# Substitutions in a minibinder against phosphoribosylglycinamide formyltransferase

The target is phosphoribosylglycinamide formyltransferase.

Target sequence: MAPQTKLTVLISGSGTNLQALIDACNNSTLPSTTIVRVISDRKAAYGLQRASNAGIPTHYHNYPSYKKQHPPSENRDESKAREEYDADLASLILADSPDLVVCAGWMRVLSSRYMQAMEAAGVRSINLHPALPGEYPGKDAIQRAHADWQAGTGVSGEKKRTGVMIHYVILEVDEGAWIVQKEIPFVEGEDEDVARFEDKVHAVEHKAIVEGTGKAIEELWKKRSEAK

Starting minibinder: MSPEEIIQMKERKLIKIFVASHREFLEEAESEEDMLRTLNRLLYEFKNEVREQGYSSEIYEEFEETVRELHAEAVRELREKNA

In silico complex, binder last:
């Protein structure tokens, strides 16, 4: 009997990558795989509606309440709020006993408290970053690559392409081992509108996150079978 | 409830969710440039979702008017804080 895989998915926004994962579980592109909870750092994220429509439990993990518990005089760089938020996030996730965590548009940096708790539990996390390995780390990667292409500067200006990757999450933002990468060429006459180009990137993201999740699932069960 | 009434209810819900999402993003925006970028992305995403769901395009104008008003208010508040 094939092992059942339990995913927890983290989102901050519209959740089109979450929808791709939901569809892949339902049509057996990700066989024997279930999304057991969707967690959002934003109360009004449309992805929460996508999860609800699919009958998936949801949770809103409210960061502002953590900021209120640590006044600025005691929390200059928000480090206490972030640490407690991330520790509680890990506890929320682990309460469902997931096999893998998928960051599908999660916009917050996962800190050492999260990483330590998840490592102790033996649960890895993967993330989608809309750039190729080593390129455009951090926020607005699509927009930064697009601007470089239009200006003829940087890696996107030179190579006339950007991409998407799925990678394992480590403390260094967007630097974990990649699982999948997909090149996306810039096409003169078609890609000048950044919003339209973002839509093109998102279509590639949907394919990449399903493929990357599948490969991470294969790897986790291979490792578990070897440890027996 | 008639099929038309069900569709209209779903259209109202979509508008409500996207408007609420915009308010939430505006609370964290750091600059007028961020606010404008967010507005433009939201308008594009709403049109795409309306099209994908097969909803009436008649709701675009109401949605756009609502979120542009929220944008203008957020810009005014940011300028007042920085004055």
């Amino acid at each position: 009997m094939a092992p059942q895989t339990k995913l927890t998915v983290l989102i901050s926004g519209s959740g089109t990558n979450l929808q791709a994962l939901i569809d892949a579980c339902n049509n057996s592109t990700l066989p024997s795989t279930t999304i057991v909870r969707v967690i959002s750092d934003r109360k009004a994220a449309y992805g929460l509606q996508r999860a609800s429509n699919a009958g998936i439990p949801t949770h809103y993990h409210n960061y502002p309440s953590y900021k209120k518990q640590h006044p600025p005089s005691e929390n200059r760089d928000e480090s206490k709020a972030r640490e407690e938020y991330d520790a509680d996030l890990a506890s929320l996730i682990l309460a469902d006993s997931p096999d893998l965590v998928v960051c599908a548009g999660w916009m917050r940096v996962l800190s050492s408290r999260y990483m330590q708790a998840m490592e102790a539990a033996g649960v890895r996390s993967i993330n989608l970053h809309p750039a190729l390995p080593g390129e455009y780390p951090g926020k607005d990667a699509i927009q930064r690559a697009h601007a470089d292409w239009q200006a003829g500067t940087g890696v996107s200006g030179e190579k006339k392409r950007t991409g998407v990757m799925i990678h394992y999450v480590i403390l260094e933002v967007d630097e974990g081992a990649w699982i999948v990468q997909k090149e996306i060429p810039f096409v003169e006459g078609e890609d000048e509108d950044v919003a339209r180009f973002e839509d093109k990137v998102h279509a590639v993201e949907h394919k990449a996150i399903v493929e990357g999740t599948g490969k991470a699932i294969e790897e986790l069960w291979k490792k578990r079978s070897e440890a027996k | 409830m008639s099929p038309e009434e069900i569709i209209q209810m779903k259209e109202r819900k979509l508008i409500k969710i996207f408007v609420a999402s915009h308010r939430e993003f505006l609370e964290e925006a750091e600059s007028e440039e961020d606010m404008l970028r967010t507005l433009n992305r939201l308008l594009y995403e709403f049109k795409n979702e309306v099209r994908e769901q097969g909803y009436s395009s008649e709701i675009y104008e109401e949605f756009e008017e609502t979120v542009r008003e929220l944008h203008a208010e957020a810009v005014r508040e940011l300028r007042e804080k920085n004055a």

All structures and binding outcomes here are computed predictions, with nothing measured at the bench.

1. The first round applies I17R/R41A to the starting sequence, our initial working design. I17, on binder helix 1, lies against target Y46 and Q49, while R41, on helix 2, only grazes target D140 and Q143. The mutant should bind far less avidly than the working design. It has no reliable pose, but a charge at 17 may spoil the nonpolar packing around the target tyrosine.

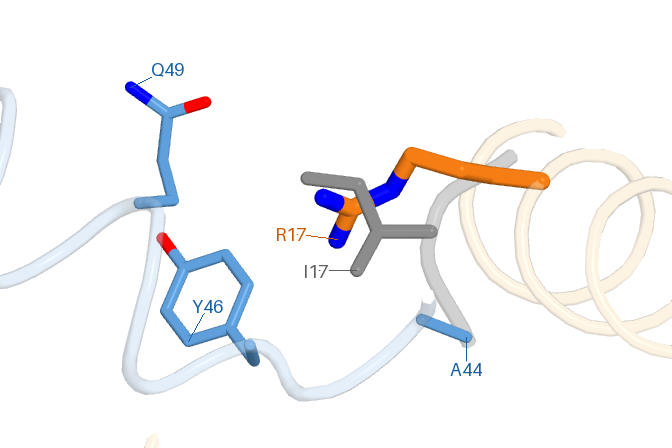
I17R beside target A44, Y46 and Q49, with the old side chain gray, the new one orange and target residues blue. Only one of the repeated predictions is pictured each time, with dashes for its possible hydrogen bonds; a bond that most other predictions lack is treated as absent in the text.

2. E24P replaces a helix 1 glutamate that rests on target R42 and K43 and hydrogen-bonds to the backbone of target K43 and A44. This variant probably binds much less strongly, and we drop it. The model cannot place it with confidence. Proline lacks the carboxylate that engages this target loop and likely distorts the helix too.

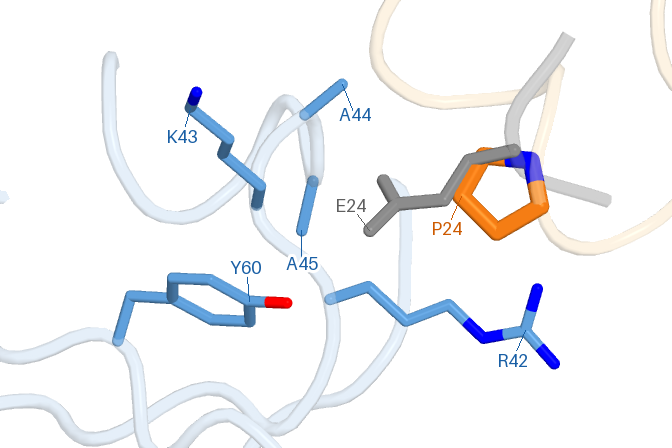
E24P overlaid on the earlier design's pose, with target R42, K43, A44, A45 and Y60.

3. F25M/E49N alters both helices. Binder F25 leans on target R42, and binder E49 packs against and hydrogen-bonds to target Y46 while pairing with target R50. Swapping these in is predicted to leave a weaker binder, so neither stays. No convincing complex emerges. Asparagine cannot keep the salt bridge, although either substitution could be responsible.

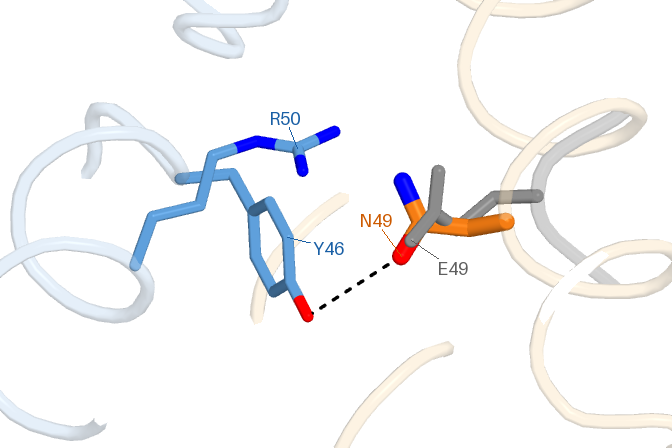
E49N with target Y46 and R50.

4. In H22F/Y44R, binder H22 has no consistent partner on the target, whereas binder Y44, on helix 2, sits against A195 and D199 of a target helix. The model expects binding to rise sharply, and this becomes the working design. F22 makes no lasting contact either, but R44 lies along target A195 and R196 and forms a salt bridge with D199. That new charge pair is the likelier source of the gain, though this round alone cannot separate the two substitutions.

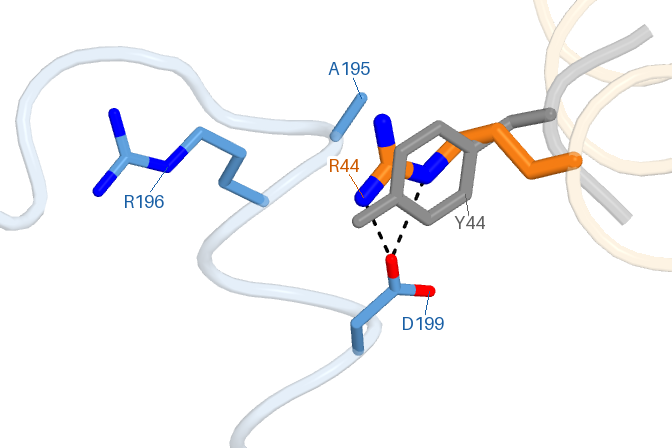
Y44R with target A195, R196 and D199.

5. K13A/R44Y trims a helix 1 lysine that touches and hydrogen-bonds to target Q49, and trades the arginine paired with target D199 back for tyrosine. The mutant should bind much less avidly than the working design, which stands. Its placement is uncertain. Giving up polar interactions on both helices at once plausibly accounts for the drop.

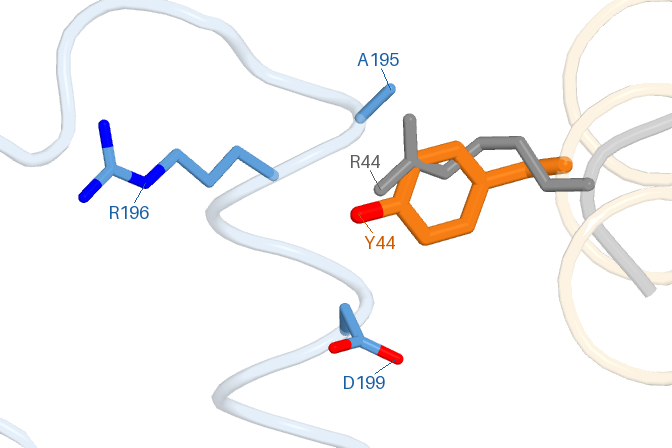
R44Y with target A195, R196 and D199.

6. S21D/E49F changes a small helix 1 serine, tucked against target A44, and the glutamate that meets target Y46 and R50. The variant probably binds far less strongly and is set aside. Without a trustworthy pose, I can only suggest that aspartate fits poorly so close to the target loop, or that phenylalanine cannot make up for the salt bridge to R50.

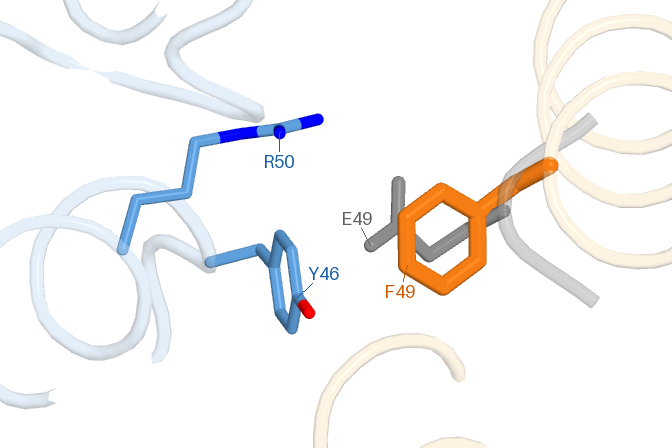
E49F with target Y46 and R50.

7. E24Q puts an amide in place of the carboxylate that holds the backbone of target K43 and A44. This swap is expected to leave a much weaker binder, so we keep E24. No dependable binding mode is found. Since glutamine is nearly the same size and suits a helix, the site seems to need the charged group itself, a strong hydrogen-bond acceptor next to the target's basic R42 and K43.

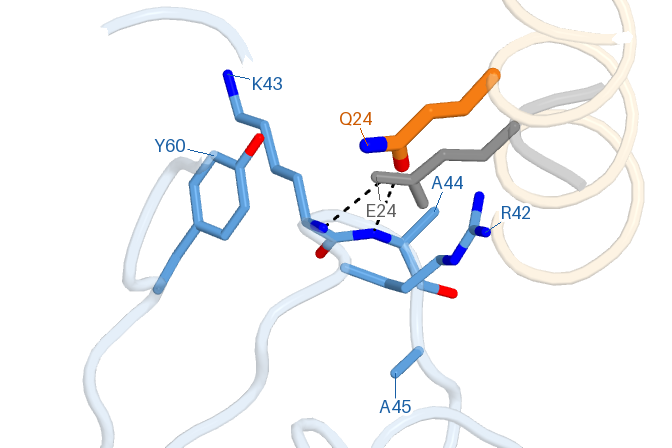
E24Q with target R42, K43, A44, A45 and Y60.

8. F22H restores histidine at a helix 1 position where phenylalanine has no regular contact with the target. The model expects binding to rise, and we carry the reversion forward. H22 also stays out of the interface, but binder F25 picks up packing with target R42 and M107, and binder R37 with target D140. Meanwhile, binder I17 loses target Q49 and binder R44 loses target A195. The effect looks indirect, and the contacts do not reveal its cause. The working design now differs from the start only by Y44R, so the net gain belongs to that arginine.

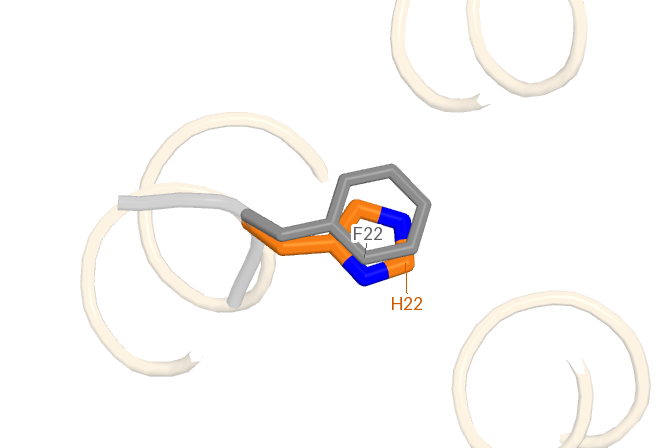
F22H, with no target residue near enough to be drawn.

9. E24A cuts back to a methyl group the glutamate that reaches into the target loop at R42, K43 and A44. The mutant should bind far less avidly than the working design and is discarded. It cannot be positioned reliably on the target. Alanine favors helices, so the simplest reading of proline, glutamine and alanine together is that all three lack the carboxylate.

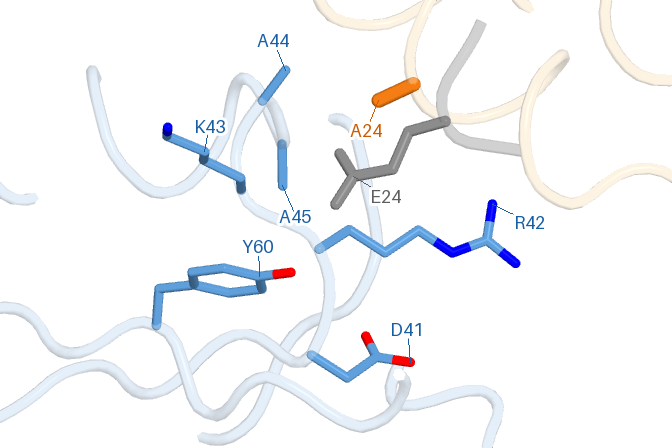
E24A with target D41, R42, K43, A44, A45 and Y60.

10. Next comes F25M/R44Y. In the working design, F25 lies against target R42 and M107, and R44 forms salt bridges with target E198 and D199. The variant probably binds much less strongly, and we do not keep it. M25 merely brushes target R42, while Y44 rests on target A195 and D199 with no charge to offer. Binder N48 also loses its hydrogen bond to target D199, although binder I17 regains target Q49. Thinner packing and lost ion pairs may both contribute.

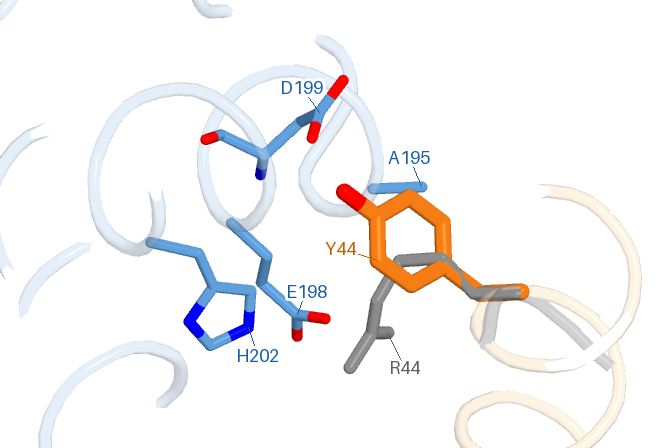
R44Y with target A195, E198, D199 and H202.

11. E28I/R44G replaces two charged binder residues: E28 on helix 1, which pairs with target R42 and R108, and R44, which pairs with target E198 and D199. These swaps are predicted to leave a far weaker binder, and the working design is unchanged. There is no credible pose to inspect. Neither new residue can form a salt bridge, and glycine may also loosen helix 2, but I cannot apportion the loss.

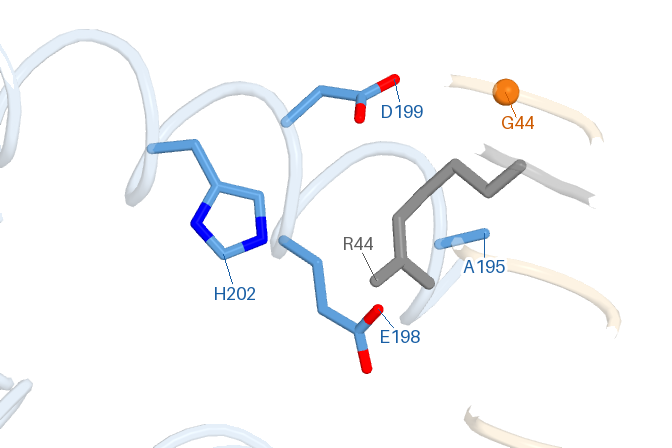
R44G with target A195, E198, D199 and H202.

12. K13A, now on its own, shortens the lysine that hydrogen-bonds to target Q49. The model expects binding to fall, so K13 stays. A13 makes no persistent contact, presumably because it is too short and has no side-chain donor. The decline is milder than in round 5, which suggests that R44Y added to that loss, although the backgrounds differ at position 22.

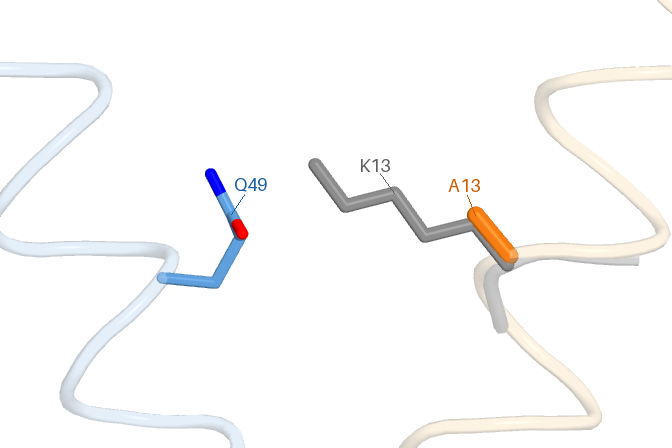
K13A with target Q49.

13. R37S/L42A changes two helix 2 residues. Binder R37 packs against and forms a salt bridge with target D140, close to target K139, while binder L42 has no stable target contact. The mutant should bind more avidly than the working design, and takes its place. S37 hydrogen-bonds to target D140, and A42 remains off the interface. Binder F25 adds a contact with target S12, and binder R44 recovers target A195. Serine may help by keeping hold of D140 without the repulsion from K139, but L42A could contribute indirectly.

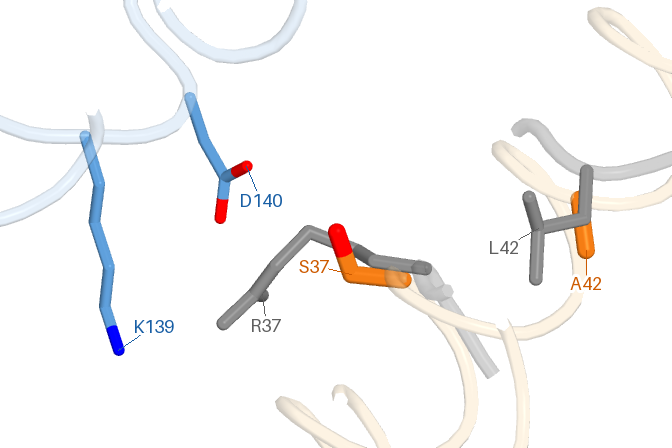
R37S/L42A with target K139 and D140.

14. R44N replaces an arginine that now lies against target A195 and E198, pairs with E198 and hydrogen-bonds to target H202. The variant probably binds about as strongly, and the working design retains R44. N44 makes a hydrogen bond to target D199 instead. In this background a positive charge is apparently dispensable, provided a suitable polar side chain still engages the acidic helix.

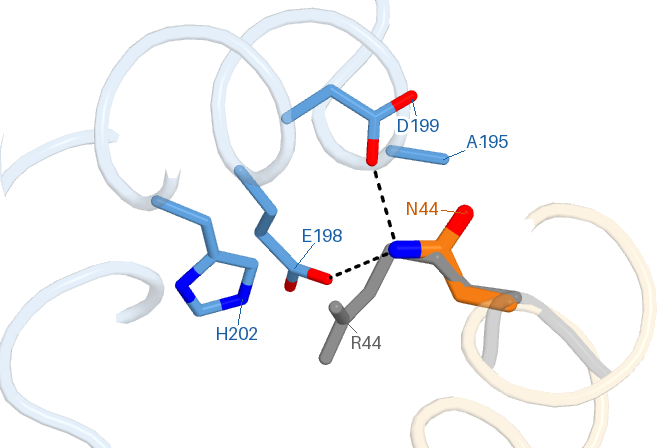
R44N with target A195, E198, D199 and H202.

15. R44E/E45N reverses the charge of the residue facing target A195, E198 and H202, and changes its neighbor E45, which only skims target S14. Swapping in this pair is expected to leave a much weaker binder, so it is not adopted. The model settles on no clear pose. Repulsion between binder E44 and target E198 and D199 is the natural inference, though E45N is never tested alone.

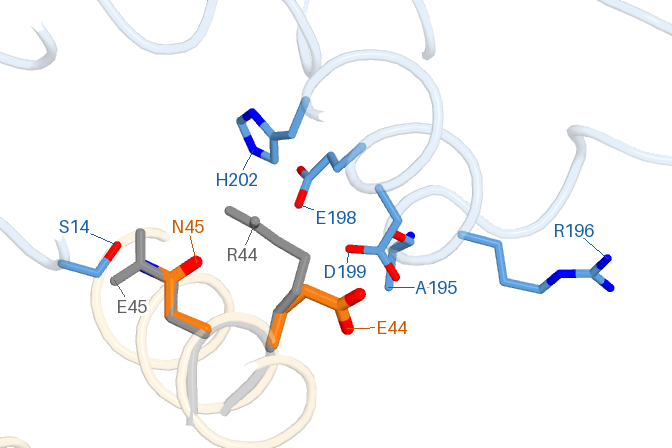
R44E/E45N overlaid on the earlier design's pose, with target S14, A195, R196, E198, D199 and H202.

The best design is the working design from round 13, which carries R37S/L42A/Y44R. Its interface is modelled with confidence, and it is predicted to bind far better than the start.

Final sequence: MSPEEIIQMKERKLIKIFVASHREFLEEAESEEDMLSTLNRALREFKNEVREQGYSSEIYEEFEETVRELHAEAVRELREKNA

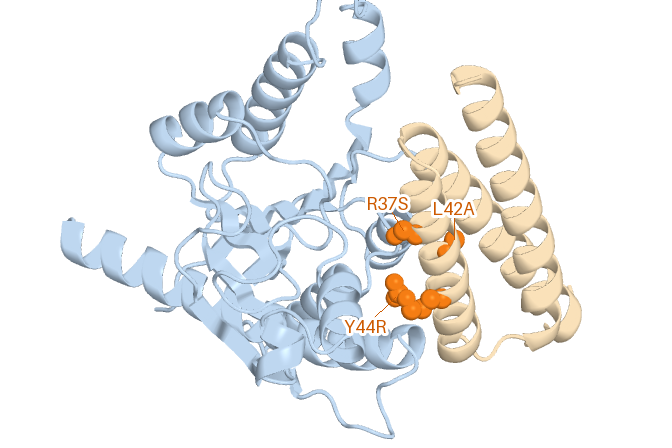
The whole final complex, with the target pale blue, the binder pale orange and the side chains that differ from the start as orange spheres.

On binder helix 1, the predictions favor glutamate at 24 above all, where it holds the backbone of target K43 and A44. Even glutamine is a poor substitute. They also favor lysine over alanine at 13, opposite target Q49. In the best design, binder L14, I17 and F18 cluster around target Y46, and the small S21 fits against target A44. The ring of binder F25 covers target S12, G13, R42 and M107, while binder E28 pairs with target R42 and R108. The case for keeping these is less direct, since 17, 21, 25 and 28 change only in pairs, and 14 and 18 are never varied.

On helix 2, the predictions favor arginine over tyrosine at 44, facing the target's acidic E198 and D199, with asparagine doing about as well as arginine in the final background. Serine at 37, tested only alongside alanine at 42, appears to suit the mixed charges of target K139 and D140. Binder D34, N48 and E49 complete the polar contacts, meeting target K139, D199 and R50 respectively.

The clearest thing to avoid is losing the carboxylate at 24. The paired substitutions also argue, less conclusively, against charge at 17 or 21, methionine at 25, removing the acids at 28 or 49, and glycine or glutamate at 44.